# Side-chain substitutions in an antibody Fv against a putative anti-sigma-factor antagonist

The target was a putative anti-sigma-factor antagonist from Megalodesulfovibrio gigas.

Target sequence: MVTHRLVMTENIVAATVSALRQAAEQAMDSGATRLQLDLARVQDLDSVGLSVLIGISMSLQRAGGALELYNVRDEVFDIIHSMRLDKHFQVHRFPTERDATSS

Starting Fv, numbered sequentially along each chain: VH: QVQLVQSGAEVKKPGASVKVSCKASGYTSTGRFIGWFRQAPGQGLEWIGDIALNSGYTNYNEIFKGKATMTADTSTNTAYMELSSLRSEDTAVYYCSRYSFIDSEDYWGQGTLVTVSS VL: DIQMTQRPDSLSASVGDRVTMSCKSSQSLRLGDSSINFLTWYQQKPGQPPKLLIYWADNRASGVPDRFSGSGSGTDFTFTISSLQPEDIATYYCQNFLSIPLTFGQGTKVEIK

Modelled complex:
Amino acid sequence: MVTHRLVMTENIVAATVSALRQAAEQAMDSGATRLQLDLARVQDLDSVGLSVLIGISMSLQRAGGALELYNVRDEVFDIIHSMRLDKHFQVHRFPTERDATSS
Amino acid sequence: QVQLVQSGAEVKKPGASVKVSCKASGYTSTGRFIGWFRQAPGQGLEWIGDIALNSGYTNYNEIFKGKATMTADTSTNTAYMELSSLRSEDTAVYYCSRYSFIDSEDYWGQGTLVTVSS
Amino acid sequence: DIQMTQRPDSLSASVGDRVTMSCKSSQSLRLGDSSINFLTWYQQKPGQPPKLLIYWADNRASGVPDRFSGSGSGTDFTFTISSLQPEDIATYYCQNFLSIPLTFGQGTKVEIK
Repeated sequence: MVTHRLVMTENIVAATVSALRQAAEQAMDSGATRLQLDLARVQDLDSVGLSVLIGISMSLQRAGGALELYNVRDEVFDIIHSMRLDKHFQVHRFPTERDATSS
Repeated sequence: QVQLVQSGAEVKKPGASVKVSCKASGYTSTGRFIGWFRQAPGQGLEWIGDIALNSGYTNYNEIFKGKATMTADTSTNTAYMELSSLRSEDTAVYYCSRYSFIDSEDYWGQGTLVTVSS
Repeated sequence: DIQMTQRPDSLSASVGDRVTMSCKSSQSLRLGDSSINFLTWYQQKPGQPPKLLIYWADNRASGVPDRFSGSGSGTDFTFTISSLQPEDIATYYCQNFLSIPLTFGQGTKVEIK
């Protein structure tokens, strides 16, 4: 199991998703089977962006790995969850002030 | 341009083995998976399995486990599929295909006819 | 395993006719509640490998003419040729691309009257 981490600097939408596609392809070509995306700076996800995430997830799962999403903000999580895809993309939500103190 | 070129036709006796090759040219970071399929004369398509070319990770259709063995040589961009203990019902055209969940393209080899006759 | 069933097994039509065929899967090919269904349509002419026509149930592959289309979701899918051409003589296959084993329908053979 080879893990690669990517920090997203742009939203995951049609206008900006090509960089994610390319980085994910490069990671998998290098043998990565687990890809961890830091979505702390991601505030928007459209249908094109979702299709790219789904394609990456399917490729990783077929290779025995997974796509993992970290620091997922509420707006993005709500989209993923409403489509029942949160089990397919191991999703870790963005911590809040309440989350930090409630443990 | 991406091309998949398969090894030539084979005639085998029952009980023998055959190894079919699938050489990919025109790419260095494409071909997330090389899939293997078979098609008996006059019949439909059947998926044997696939191999992730750069990692060697394999997925087999359960009915082909123990029958088919898939390998890859990344230095030559070549995938292989070996069939063991051949029977007459293994007579088919065997295809390799490059496919991915990230793009909308697939590429197919020309097919390799394997004939098993007593 | 997801079983794929196509109807009809064969059909004969005239040039210019609208041709439809169905594909049913034993389990949903939809990923979650998304609009994405992992159902693929291939065309295969005699002596040739399959050719991708439609991916994700309703998306045409690059270079595929507009007369070819797919529709449906979940377990019920339809493939349509809006105006049959002589070069469309082939067998058409649907395929589960959601889960392994990747499984195919038995095919629909299309002939010209």

All structures and effects on binding were computed rather than measured.

## 1. VL L31Y

Upon VL L31Y, the complex was predicted to form more readily. The leucine in CDR-L1 had rested against target I54, L85 and H88. Tyrosine kept these partners, reached M58 and hydrogen-bonded to S57, while VH F33 gained contact with target A63. A ring tipped with a hydroxyl apparently suited this greasy patch with a polar edge. The variant became the working design.

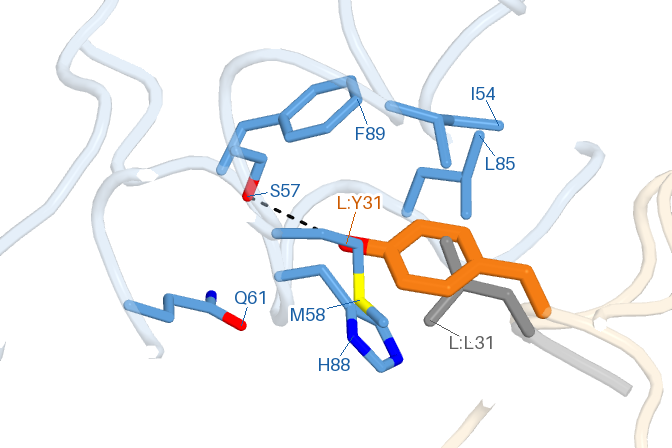
VL L31Y near target I54, S57, M58, L85 and H88, with the old side chain gray, the new one orange and target residues blue. Each close-up shows one of several predicted models, with close polar atoms joined by dashes; the text counts only contacts that most of the models share.

## 2. VH D50F

With VH D50F, predicted binding suffered severely. The CDR-H2 aspartate had formed a salt bridge with target R62, and the variant could not be placed reliably on the target. Phenylalanine probably both left the arginine without its countercharge and crowded it.

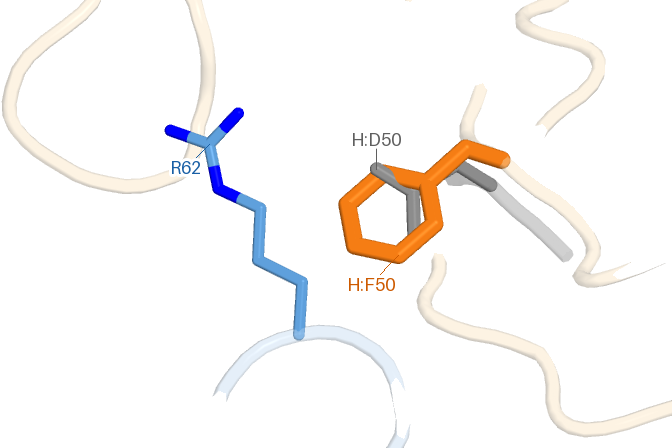
VH D50F beside target R62.

## 3. VH G31R

After VH G31R, modelled binding was reduced. The CDR-H1 glycine had only grazed target D29. Arginine lay against that residue but formed no salt bridge, so its bulk may have brought a cost without electrostatic reward.

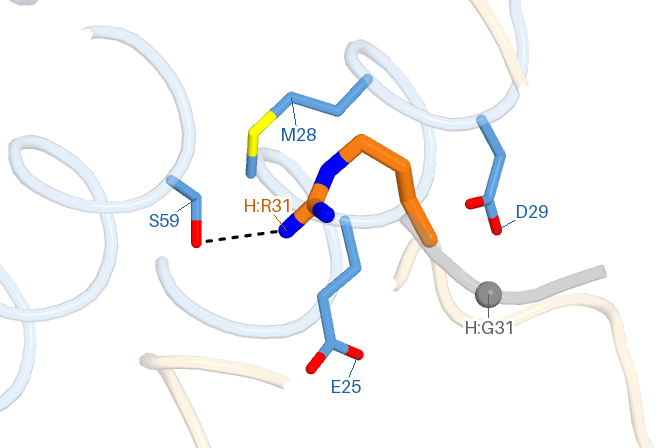
VH G31R near target E25, M28, D29 and S59.

## 4. VH Y57H and VL D33G

In terms of predicted binding, VH Y57H with VL D33G improved on the working design. In CDR-H2, histidine retained the tyrosine's contacts with target A63 and G64 but left R62. In CDR-L1, glycine kept the backbone hydrogen bond to target M83 while giving up side-chain packing and a salt bridge to R84. These losses did not explain the gain, and neither substitution could be credited alone. Both were carried forward.

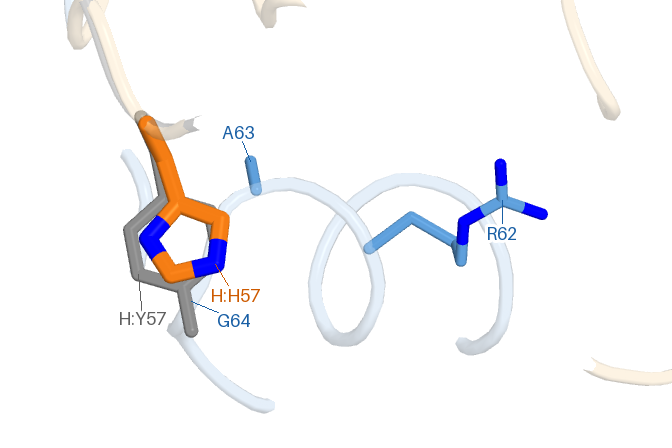
VH Y57H beside target R62, A63 and G64.

## 5. VH T30N

VH T30N seemed to leave predicted affinity about the same. The CDR-H1 threonine had lacked a stable partner, whereas asparagine met target D29 and hydrogen-bonded to its backbone. The new bond may only have replaced one to water, and threonine was retained.

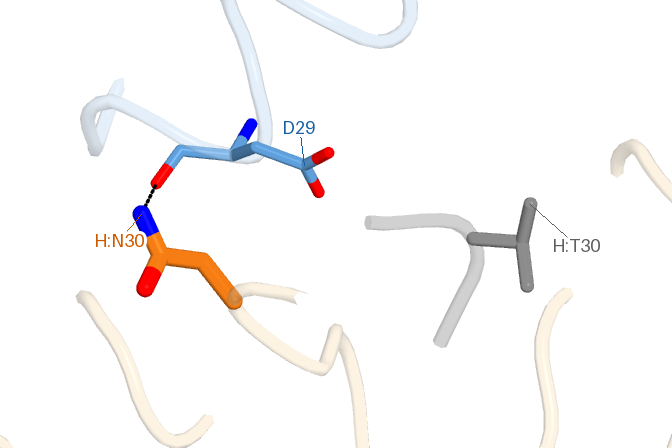
VH T30N near target D29, with the old binder laid onto the new pose.

## 6. VH N54G

Upon VH N54G, the modelled complex formed more readily. The CDR-H2 asparagine had hydrogen-bonded to the backbone of target M28 and D29. Glycine merely brushed these residues and target G31, but VH S29 gained a hydrogen bond to target D29. Removing the side chain perhaps let neighboring CDR-H1 settle against the helix. This variant became the working design.

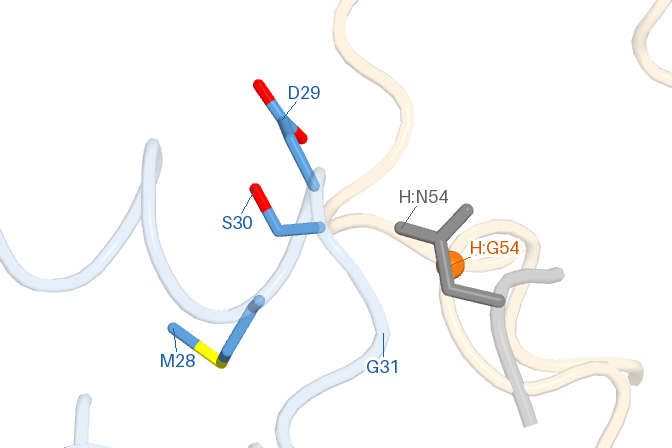
VH N54G near target M28, D29, S30 and G31.

## 7. VL F38L

With VL F38L, predicted binding suffered. The CDR-L1 phenylalanine had spanned target I54 and M58. Leucine reached only M58, and VL I36 lost touch with target S51. The broad ring evidently covered this hydrophobic helix face better than a smaller, branched side chain.

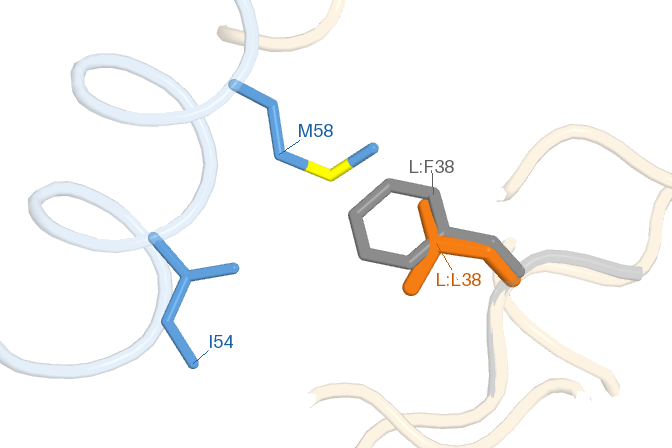
VL F38L beside target I54 and M58.

## 8. VL Y31G

After VL Y31G, computed binding was greatly reduced. Glycine replaced neither the tyrosine's packing around target I54, M58, L85 and H88 nor its hydrogen bond to S57, and the Fv adopted a different pose. This suggested that the ring anchored the light chain.

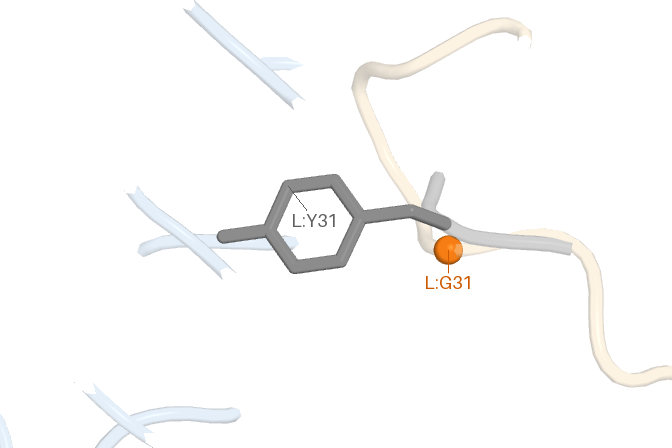
VL Y31G, with the old binder laid onto the new pose and no target residue close enough to draw.

## 9. VH S55G

In terms of predicted binding, VH S55G was a step backward. The CDR-H2 serine had only skimmed target G31, T33 and A63, and glycine made no lasting contact. So small a loss hardly explained the result, although a glycine next to VH G54 may have made the loop too flexible.

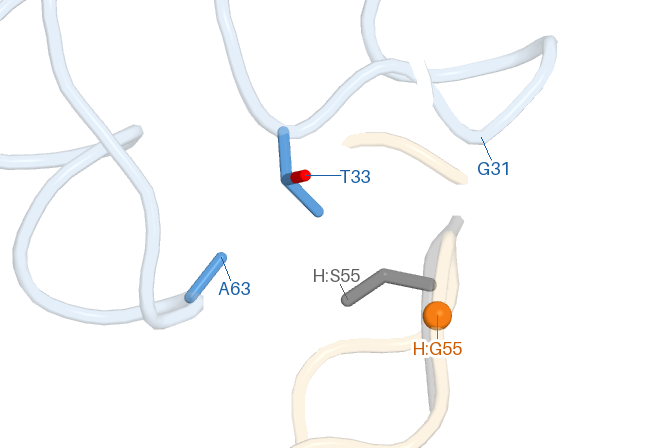
VH S55G near target G31, T33 and A63.

## 10. VH G54D

VH G54D appeared to diminish predicted affinity sharply. The pose shifted, leaving aspartate faintly touching target I79, away from the glycine's site by M28 and D29. Also lost were the hydrogen bonds from VH G31 to target D29 and from VL Y31 to target S57, and the salt bridge from VH R32 to target E25. Repulsion from target D29 plausibly made aspartate more disruptive than the original asparagine.

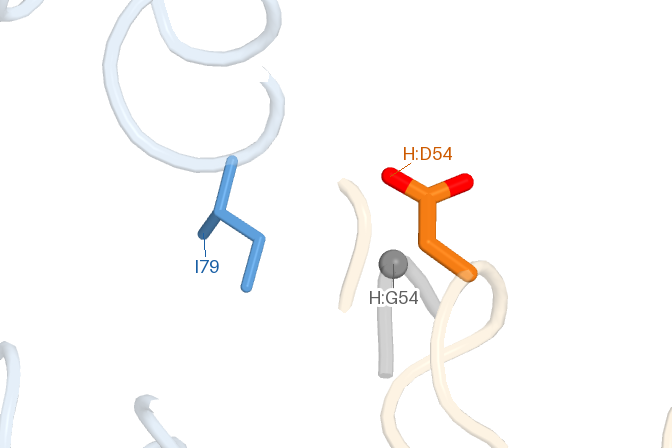
VH G54D near target I79, with the old binder laid onto the new pose.

## 11. VH F33P

Upon VH F33P, the complex was expected to form less readily. The CDR-H1 phenylalanine had lain across target S59 and R62. Proline kept only R62, and VL I36 parted from target S51. Proline probably covered too little of the helix and may also have strained the loop.

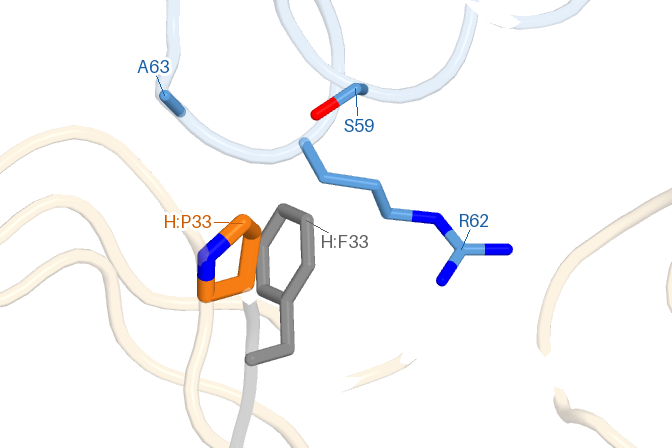
VH F33P beside target S59, R62 and A63.

## 12. VH G31A and VH S55R

With VH G31A and VH S55R together, predicted binding suffered heavily. The glycine backbone had hydrogen-bonded to target D29, and the serine had sat lightly against target G31, T33 and A63. No dependable pose emerged for the variant. Either larger side chain might have obstructed the close approach, but their effects could not be separated.

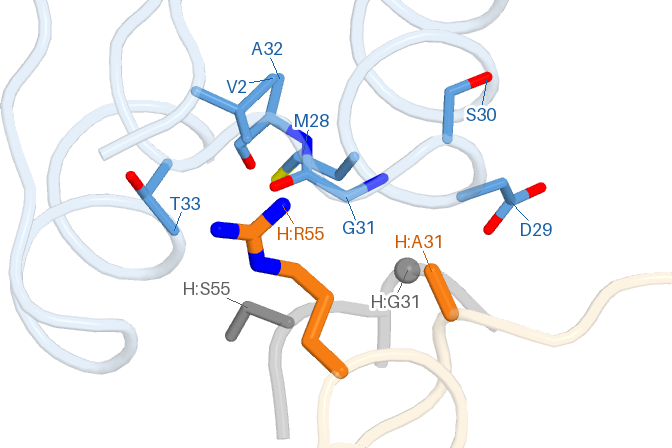
VH S55R and VH G31A near target M28, D29, G31 and T33, with the variant laid onto the earlier design's pose.

## 13. VH D103F and VL F38L

After VH D103F and VL F38L, modelled binding was reduced. In CDR-H3, phenylalanine removed a negative charge close to target E25 and leaned against R21. The VL leucine again missed target I54, and VL I36 again lost S51. Since VL F38L alone had been unfavorable, any benefit from relieving the repulsion was evidently too small to compensate.

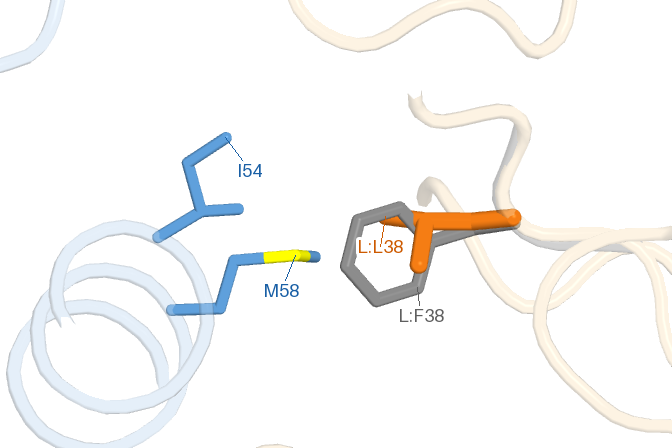
VL F38L beside target I54 and M58.

## 14. VH D103F and VL I100L

In terms of computed binding, VH D103F with VL I100L fell behind the working design. Phenylalanine replaced the like-charge pairing with packing against target R21 and E25. In CDR-L3, leucine touched target R62 as isoleucine had, but VL I36 lost target S51. The local contacts offered no clear cause, and neither substitution had been tested alone.

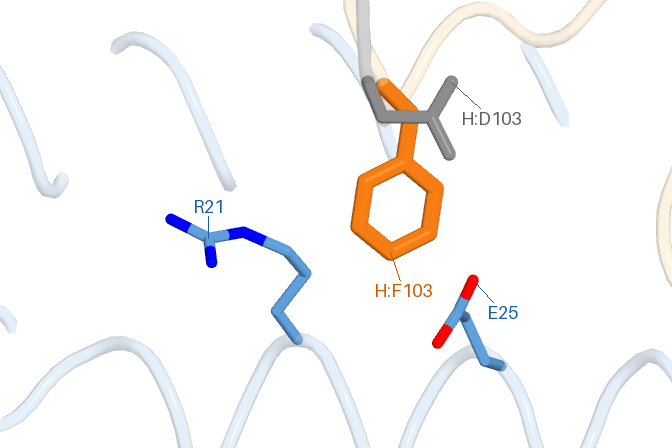
VH D103F beside target R21 and E25.

## 15. VH F33W

VH F33W seemed to leave predicted affinity essentially intact. Tryptophan kept target R62, reached A63 and turned the packing against S59 into a hydrogen bond. VH T30 and S55 gained contacts with target E25 and G31, respectively. However, VH S29 lost its bond to target D29, VH R32 its salt bridge to E25, and VH A52 its contact with A63. Gains and losses apparently balanced, and phenylalanine stayed.

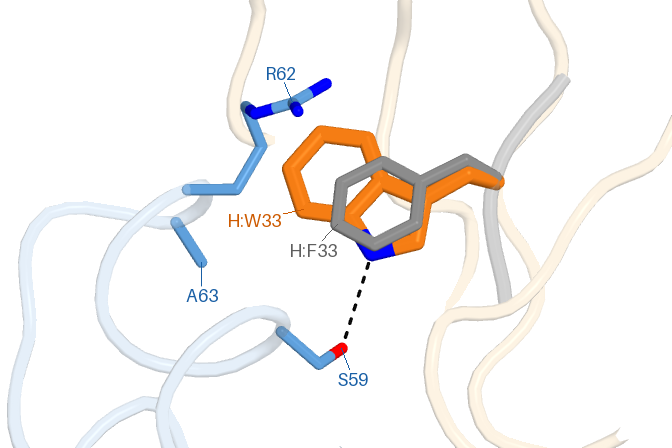
VH F33W beside target S59, R62 and A63.

## 16. VH N59V

Upon VH N59V, the complex was predicted to form far less readily. The CDR-H2 asparagine had both touched target R62 and hydrogen-bonded to its backbone. Valine kept only the packing, possibly pressing a nonpolar group against a backbone site that needed a polar partner or water.

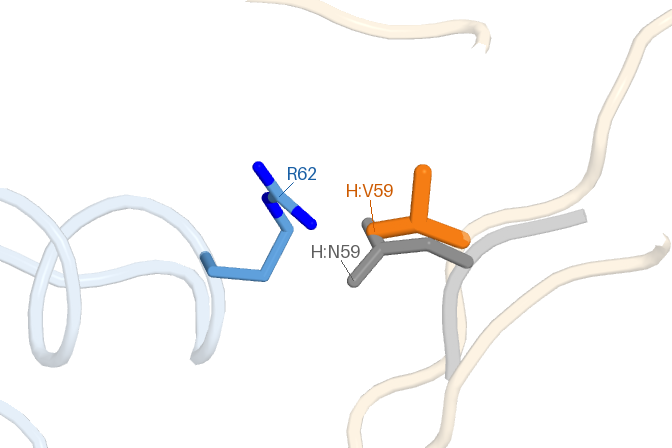
VH N59V beside target R62.

## 17. VL Y31M and VL F38L

With VL Y31M and VL F38L, predicted binding suffered greatly. Methionine touched target I54, M58 and H88 but lost L85 and the hydrogen bond to S57, while leucine kept only M58. The pose shifted, and VH S29 lost its bond to target D29. The decline exceeded that for VL F38L alone, suggesting that a flexible thioether could not stand in for tyrosine here.

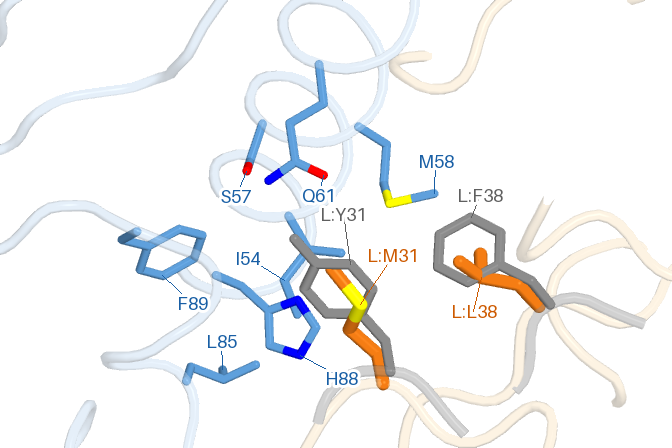
VL Y31M and VL F38L near target I54, S57, M58, L85 and H88.

## 18. VH N59T

After VH N59T, modelled binding was about unchanged. Threonine lost the hydrogen bond to the backbone of target R62 and scarcely reached that residue. The missing bond therefore could not by itself explain the valine result. Threonine resembles valine in shape but carries a hydroxyl, so polarity may have mattered more. Asparagine was retained.

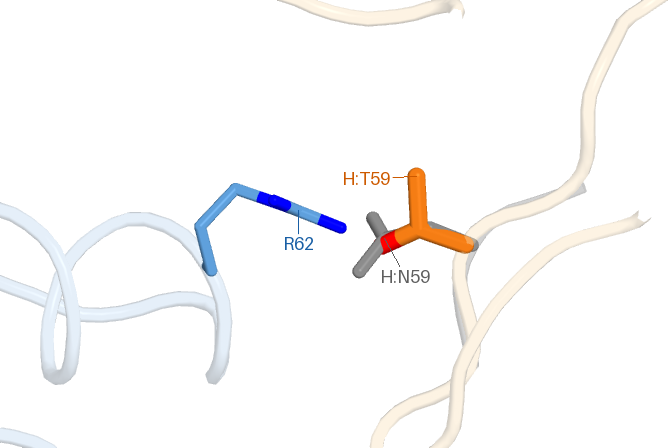
VH N59T beside target R62.

## The final design and what the target favored

The best design was variant 6, carrying VH N54G, VH Y57H, VL L31Y and VL D33G. It was predicted to bind far better than the starting Fv, and its interface was modelled with confidence.

Final sequence: VH: QVQLVQSGAEVKKPGASVKVSCKASGYTSTGRFIGWFRQAPGQGLEWIGDIALGSGHTNYNEIFKGKATMTADTSTNTAYMELSSLRSEDTAVYYCSRYSFIDSEDYWGQGTLVTVSS VL: DIQMTQRPDSLSASVGDRVTMSCKSSQSLRYGGSSINFLTWYQQKPGQPPKLLIYWADNRASGVPDRFSGSGSGTDFTFTISSLQPEDIATYYCQNFLSIPLTFGQGTKVEIK

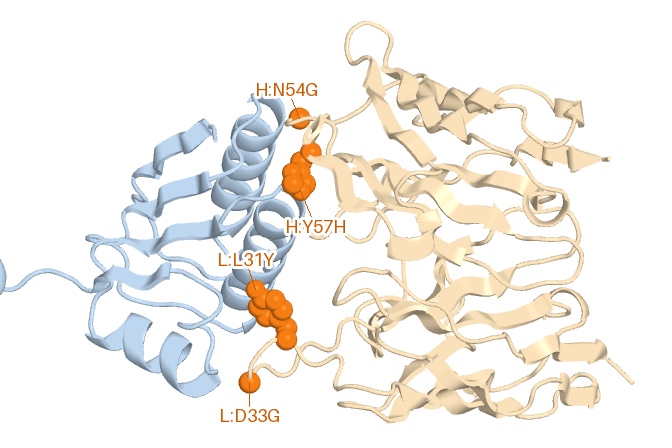
The whole final complex, with the target pale blue, the binder pale orange and side chains that differ from the start as orange spheres.

The predictions favored aromatic cover for the hydrophobic patch around target I54 and M58. Phenylalanine served best at VL 38 and tyrosine at VL 31, where it also reached target L85 and H88 and hydrogen-bonded to S57. VH F101 lay along the same helix, though it was never varied.

Around target R62, they favored the countercharge of VH D50, an aromatic ring at VH 33 and a polar residue, asparagine or threonine, at VH 59. Near target D29, they favored small residues: glycine at VH 31 and 54, and serine at VH 55. The salt bridge to target R84 was dispensable, at least alongside VH Y57H.

The predictions argued against shrinking the aromatic anchors, putting hydrophobic residues at VH 50 or 59, and placing bulk or negative charge beside target D29.